# Minibinder mutations against the FZ domain of secreted frizzled-related protein 2

The site on the FZ domain of chicken secreted frizzled-related protein 2 mixes aromatic and aliphatic side chains with polar and charged ones, spread over helices and loops. A binder has to cover the greasy surface without burying polar groups that lack a partner. All structures and binding outcomes here are computed estimates, not measurements.

Target sequence: YKRSNCKPIPAPMLLCRGIEYQSMRLPNLLGHETVQEVLEQATTWIPLVQKQCHPDTRKFLCSLFAPVCIDDLDEIIQPCHSLCEEVKESCAPVMSAFGFPWPDMLDCSRFPKDNDLCIPL

Starting minibinder, 69 residues: MFTFSKEELEEILSKPKSERSEALLFRYMFGYFEHLQNGGKASEFIESPEARKLYQEAEKAYLEKLAKQ

Folding the sequences together gives this model.
Amino acid sequence: YKRSNCKPIPAPMLLCRGIEYQSMRLPNLLGHETVQEVLEQATTWIPLVQKQCHPDTRKFLCSLFAPVCIDDLDEIIQPCHSLCEEVKESCAPVMSAFGFPWPDMLDCSRFPKDNDLCIPL
Amino acid sequence: MFTFSKEELEEILSKPKSERSEALLFRYMFGYFEHLQNGGKASEFIESPEARKLYQEAEKAYLEKLAKQ
């Protein structure tokens, strides 16, 4: 198969509006293989971003839904553990107020400790 | 298969009208994460036709609300 690793981040993807990059790679760590899958699932997170519980919530979620595309890198760039912890600390209470625990798939132990490849605060 | 229960819909409808689309999106979001936490694959998440309709209407209403801000 001759698939580009890089896809433009679609303009309707409001979750990732205003982030620092314009191209994403698929598949992502959430298992999405198409832009349509990403768009459908990313929309459900917009209410959390709109609660403004943390300034980096958008950056954190976008790193999972729309990982930055780097031409010569085979690895998916992940959020650092510390980025996840800061977002979780501030936003998990908001999710709890709606009746939802912080999801296991976003458990911060899944993400690498801060290093030269992950996305820091 | 994901669907909104009658009890969940009644609770959501009890909210102020301006909050209903957001509540539907959050409930749908958590249903998707429950599916993944239970070992489901993203491609295997299936909602009932009724839930899909409610989700699409909630998404449209919520995005229209944001466009007015």

Every mutation is in the binder, and each mutant is compared with the template, the best design up to that point.

## 1. Tyr32Leu

Incorporating Tyr32Leu is predicted to reduce affinity. Helix 2 loses an aromatic ring and its hydroxyl. Neither the starting design nor the mutant can be placed reliably on the target, so no contact explains the loss. The template stands.

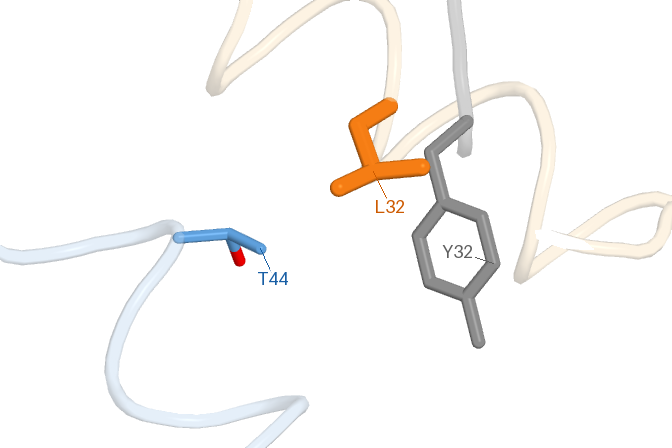
Tyr32Leu near target Thr44, with the old binder laid onto the new pose, the old side chain gray, the new one orange and the target blue. Each close-up shows one of several predicted models, with close polar atoms joined by dashes; the text goes by what most predictions agree on, which may be fewer bonds.

## 2. Met29Gly

Introduced into this binder, Met29Gly is a neutral change for predicted binding. It removes a flexible hydrophobic side chain from helix 2, and the binding mode remains uncertain. The template keeps methionine.

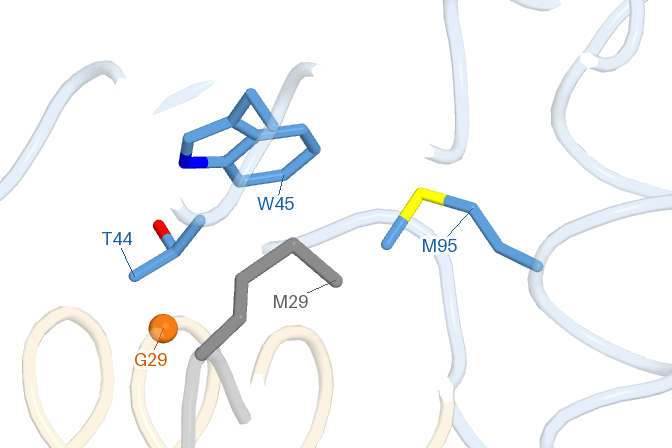
Met29Gly with target Thr44, Trp45 and Met95.

## 3. Tyr32Phe/Phe33Leu

The Tyr32Phe/Phe33Leu mutant underperforms the template in modelled binding. Helix 2 gives up a hydroxyl at one position and an aromatic ring at the next. With no dependable pose, and both changes made together, the cause is unresolved. The pair is dropped.

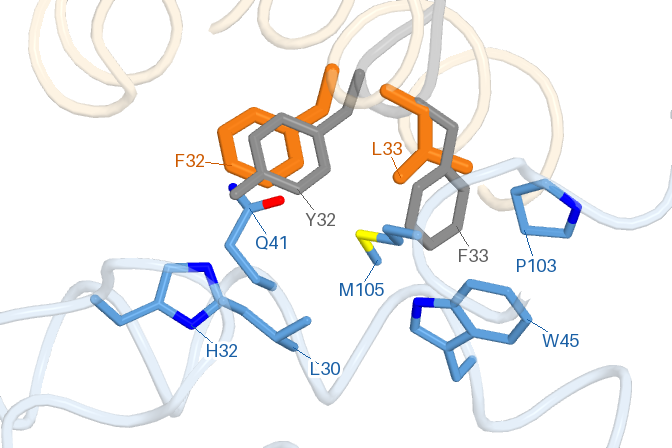
Tyr32Phe/Phe33Leu with target Leu30, His32, Gln41, Trp45, Pro103 and Met105.

## 4. Tyr62Leu

Taken on its own, Tyr62Leu appears binding-neutral in the prediction. Swapping this helix 3 ring for a smaller aliphatic group leaves the complex poorly defined, and tyrosine stays.

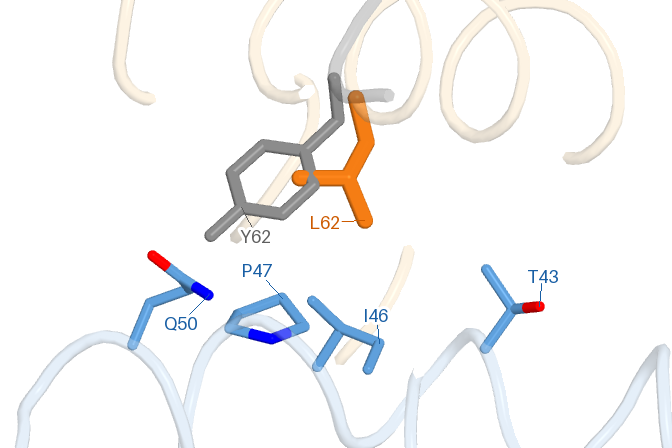
Tyr62Leu with target Thr43, Ile46, Pro47 and Gln50.

## 5. Gln37Glu

For Gln37Glu, predicted binding is up, and the complex now has a credible pose. Glu37, in helix 2, lies against target Asp104 and Met105 and hydrogen-bonds to the Asp104 backbone. That bond may help anchor the helix, although it brings like charges close together. Without a reliable earlier pose, the advantage over glutamine is not fully explained. This mutant becomes the template.

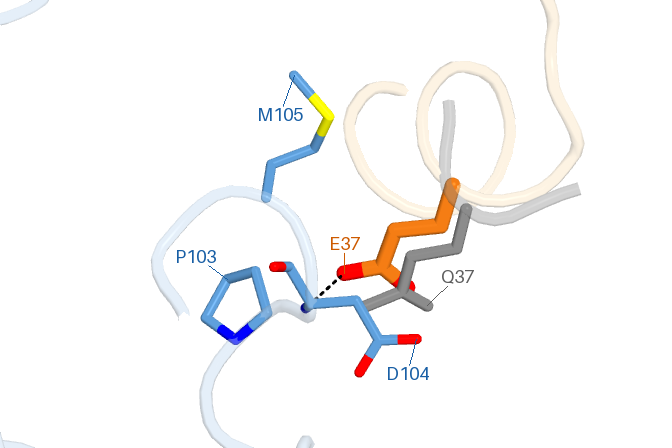
Gln37Glu with target Pro103, Asp104 and Met105.

## 6. Tyr28His

Incorporating Tyr28His is expected to reduce affinity. Tyr28, in helix 2, rests against target Thr44, and with histidine the whole pose becomes uncertain again. The smaller, more polar ring may support this packing less well. Tyrosine is retained.

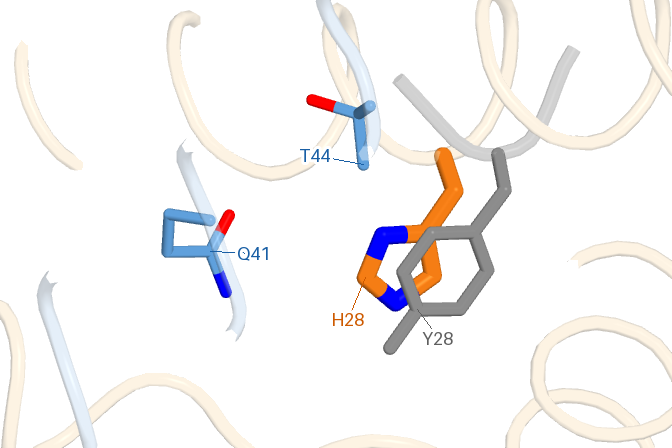
Tyr28His with target Gln41 and Thr44.

## 7. Tyr55Phe

Introduced into the template, Tyr55Phe improves predicted binding and is carried forward. Either ring reaches from helix 3 to target Thr44, so the hydroxyl seems dispensable. Elsewhere, binder Phe33 gains contact with target Phe65, and binder Arg52 forms a salt bridge with target Glu40. The benefit may come from the binder settling differently across the site.

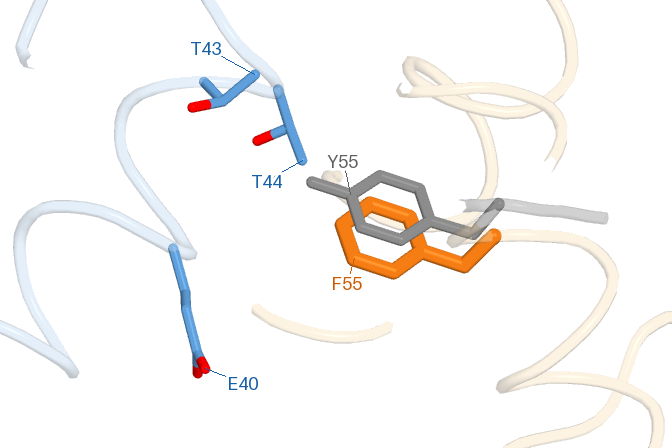
Tyr55Phe with target Glu40, Thr43 and Thr44.

## 8. Lys17Glu/Met29Gly

The Lys17Glu/Met29Gly mutant outperforms the template in computed binding and replaces it. Position 17 has no lasting target contact with either residue. Met29 presses against target Thr44 and Trp45, which glycine only grazes.

Binder Leu25 now meets target Thr44 as binder Tyr28 leaves it, and binder Phe30 reaches target Pro103. The hydrogen bond from binder Tyr32 moves from target His32 to the backbone of target Leu30. Less bulk may let helix 2 reseat, but Met29Gly alone is neutral in the starting design, so neither mutation can claim the gain.

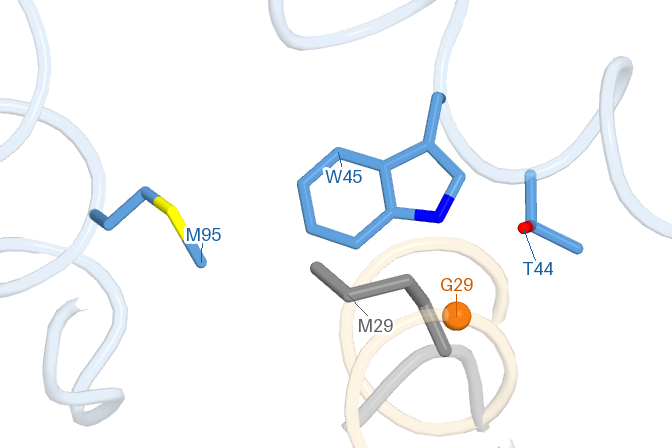
Met29Gly with target Thr44, Trp45 and Met95.

## 9. Glu11Lys

By itself, Glu11Lys appears neutral for modelled binding. This helix 1 position makes no persistent contact with the target under either charge. Some contacts shift elsewhere without net benefit, and the template is unchanged.

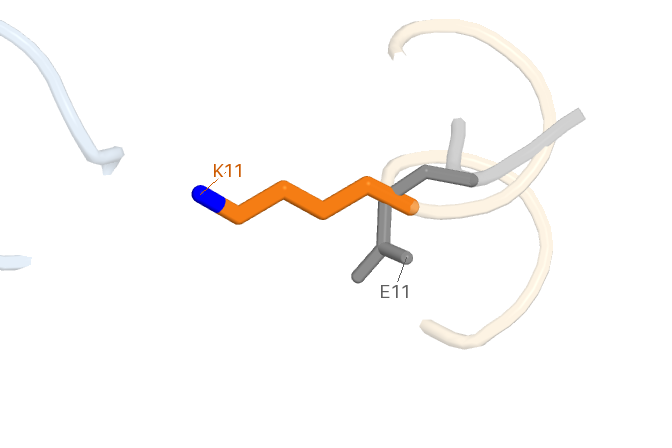
Glu11Lys, with no target residue near enough to draw.

## 10. Tyr32Phe

The prediction for Tyr32Phe is that binding is slightly up. The ring loses its hydrogen bond to the target Leu30 backbone and instead nestles against that residue, while staying on target His32 and Gln41. Binder Ala42 also meets target Gly31. Nonpolar contact plausibly offsets the lost bond, and the earlier setback with leucine suggests that the ring matters more than the hydroxyl. Phe32 joins the template.

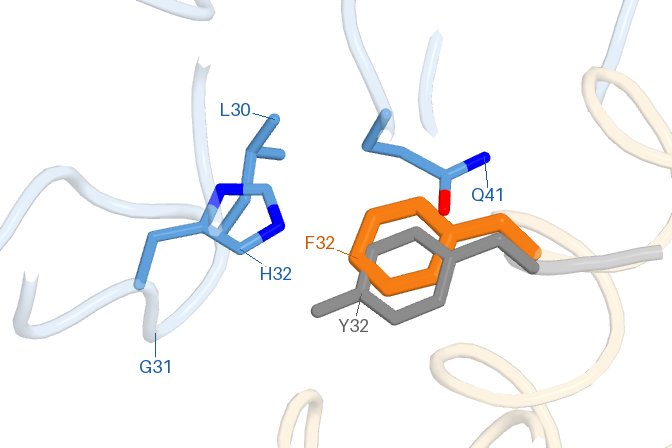
Tyr32Phe with target Leu30, Gly31, His32 and Gln41.

## 11. Phe32Tyr/Arg52Val

Incorporating Phe32Tyr/Arg52Val is predicted to lower affinity. Tyrosine restores the bond to the target Leu30 backbone, while valine, short and uncharged, loses the salt bridge to target Glu40 and finds no stable replacement. Since the position 32 exchange alone has only a slight effect, losing the bridge probably contributes. Neither mutation is kept.

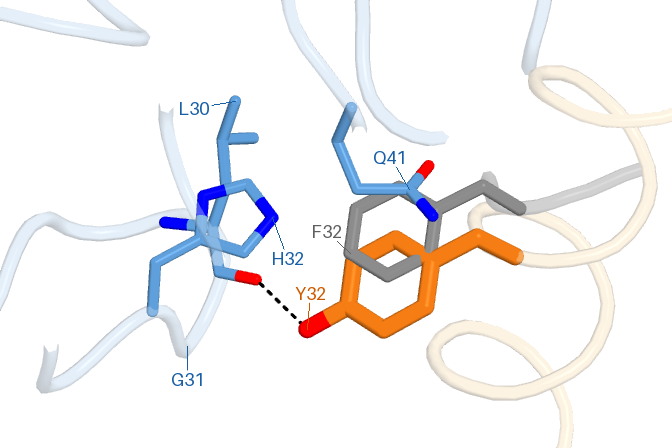
Phe32Tyr with target Leu30, Gly31, His32 and Gln41.

## 12. Glu59Leu

In this binder, Glu59Leu is a setback for predicted binding. Both side chains touch target Thr43 from helix 3, but contacts shift along helix 2. Binder Leu25 loses target Thr44 and Pro47, and binder Phe26 trades Pro47 for target Trp45 and Met95. Glutamate may suit the polar surroundings better, though the local contact does not explain the difference. Glu59 stays.

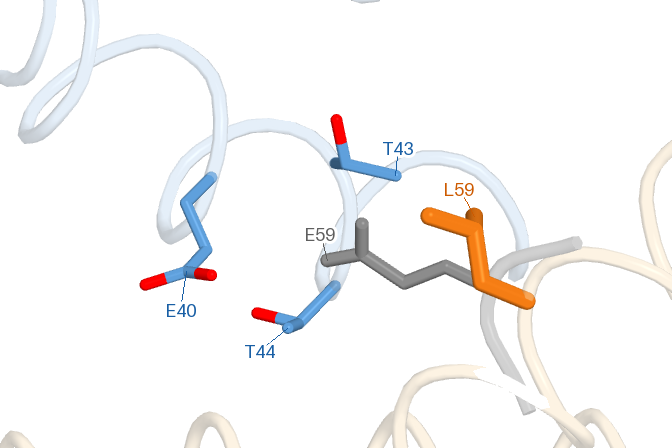
Glu59Leu with target Glu40, Thr43 and Thr44.

## 13. Phe26Leu/Glu37Lys

The Phe26Leu/Glu37Lys mutant surpasses the template in predicted binding, and both mutations are carried forward. At position 26, leucine keeps target Phe98 and Phe100, releases Pro47 and Leu48, and picks up Trp45. Lys37 gives up glutamate's hydrogen bonds to the backbone of target Asp104 and Met105, but still lies along both and forms a salt bridge with Asp104. Turning repulsion into attraction is a plausible benefit, as is a better hydrophobic fit, but their shares cannot be separated.

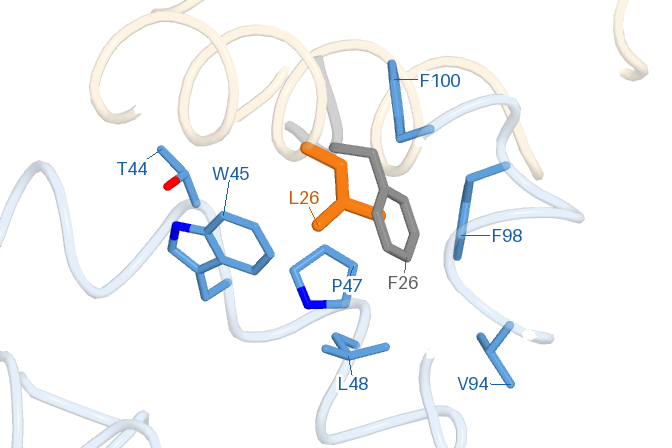
Phe26Leu with target Trp45, Pro47, Leu48, Phe98 and Phe100.

## 14. Tyr28Phe

Taken alone, Tyr28Phe appears to leave computed binding about the same. Tyrosine leans on target Thr44, whereas phenylalanine only brushes Thr44 and Gln41, and binder Glu59 loses target Thr43. Alongside the histidine result, this suggests that ring size or hydrophobicity matters more than the hydroxyl. The template keeps Tyr28.

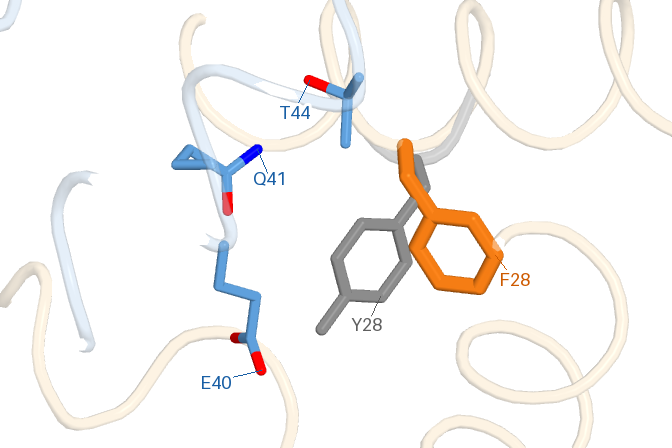
Tyr28Phe with target Glu40, Gln41 and Thr44.

## 15. Lys15Leu/Leu26Phe

For Lys15Leu/Leu26Phe, expected binding is down. Loop position 15 loses its glancing contact with target Ala97 and Phe98. Phe26 returns to target Pro47 and Leu48 at the expense of Trp45, and binder Leu36 loses target Met105. This fits a preference for leucine at 26, but the loop mutation could also be responsible. The template stands.

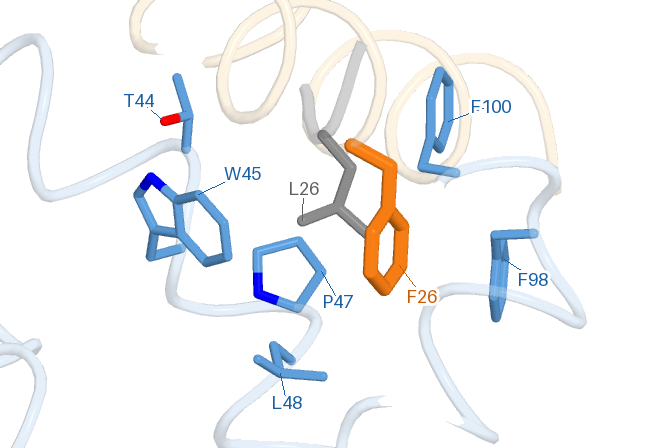
Leu26Phe with target Trp45, Pro47, Leu48, Phe98 and Phe100.

## The design and the site

The best design is mutant 13, which carries Lys17Glu/Phe26Leu/Met29Gly/Tyr32Phe/Gln37Lys/Tyr55Phe relative to the start. Its predicted binding is far better than the starting design's, and its interface is modelled with confidence.

Final sequence: MFTFSKEELEEILSKPESERSEALLLRYGFGFFEHLKNGGKASEFIESPEARKLFQEAEKAYLEKLAKQ

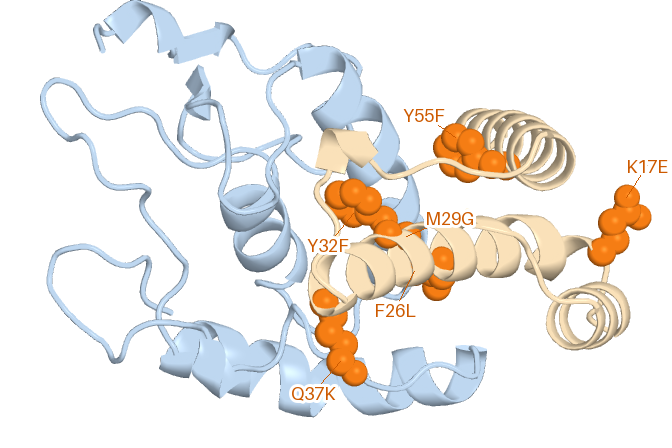
The final complex, with the target pale blue, the binder pale orange and side chains that differ from the start as orange spheres.

The predictions favor a hydrophobic face on helix 2. Binder Leu25, Leu26 and Phe30 cover the region around target Trp45, Pro47, Phe98 and Phe100, while binder Phe33 and Leu36 engage target Leu30 and Met105. Position 32 does best with phenylalanine, position 28 accepts tyrosine or phenylalanine, and position 29 needs no side chain. From helix 3, Phe55 adds a nonpolar ring against target Thr44, and binder Tyr62 covers target Ile46 and Pro47.

Around this core, the modelled interface pairs opposite charges: binder Lys37 with target Asp104, binder Arg52 with target Glu40, and binder Glu22, untested by mutation, with target Lys51. The predictions argue against histidine at 28 and leucine at 32 or 59. With less certainty, because the evidence comes from double mutants, they also favor avoiding phenylalanine at 26, keeping the ring at 33 and preserving a long, positive side chain at 52.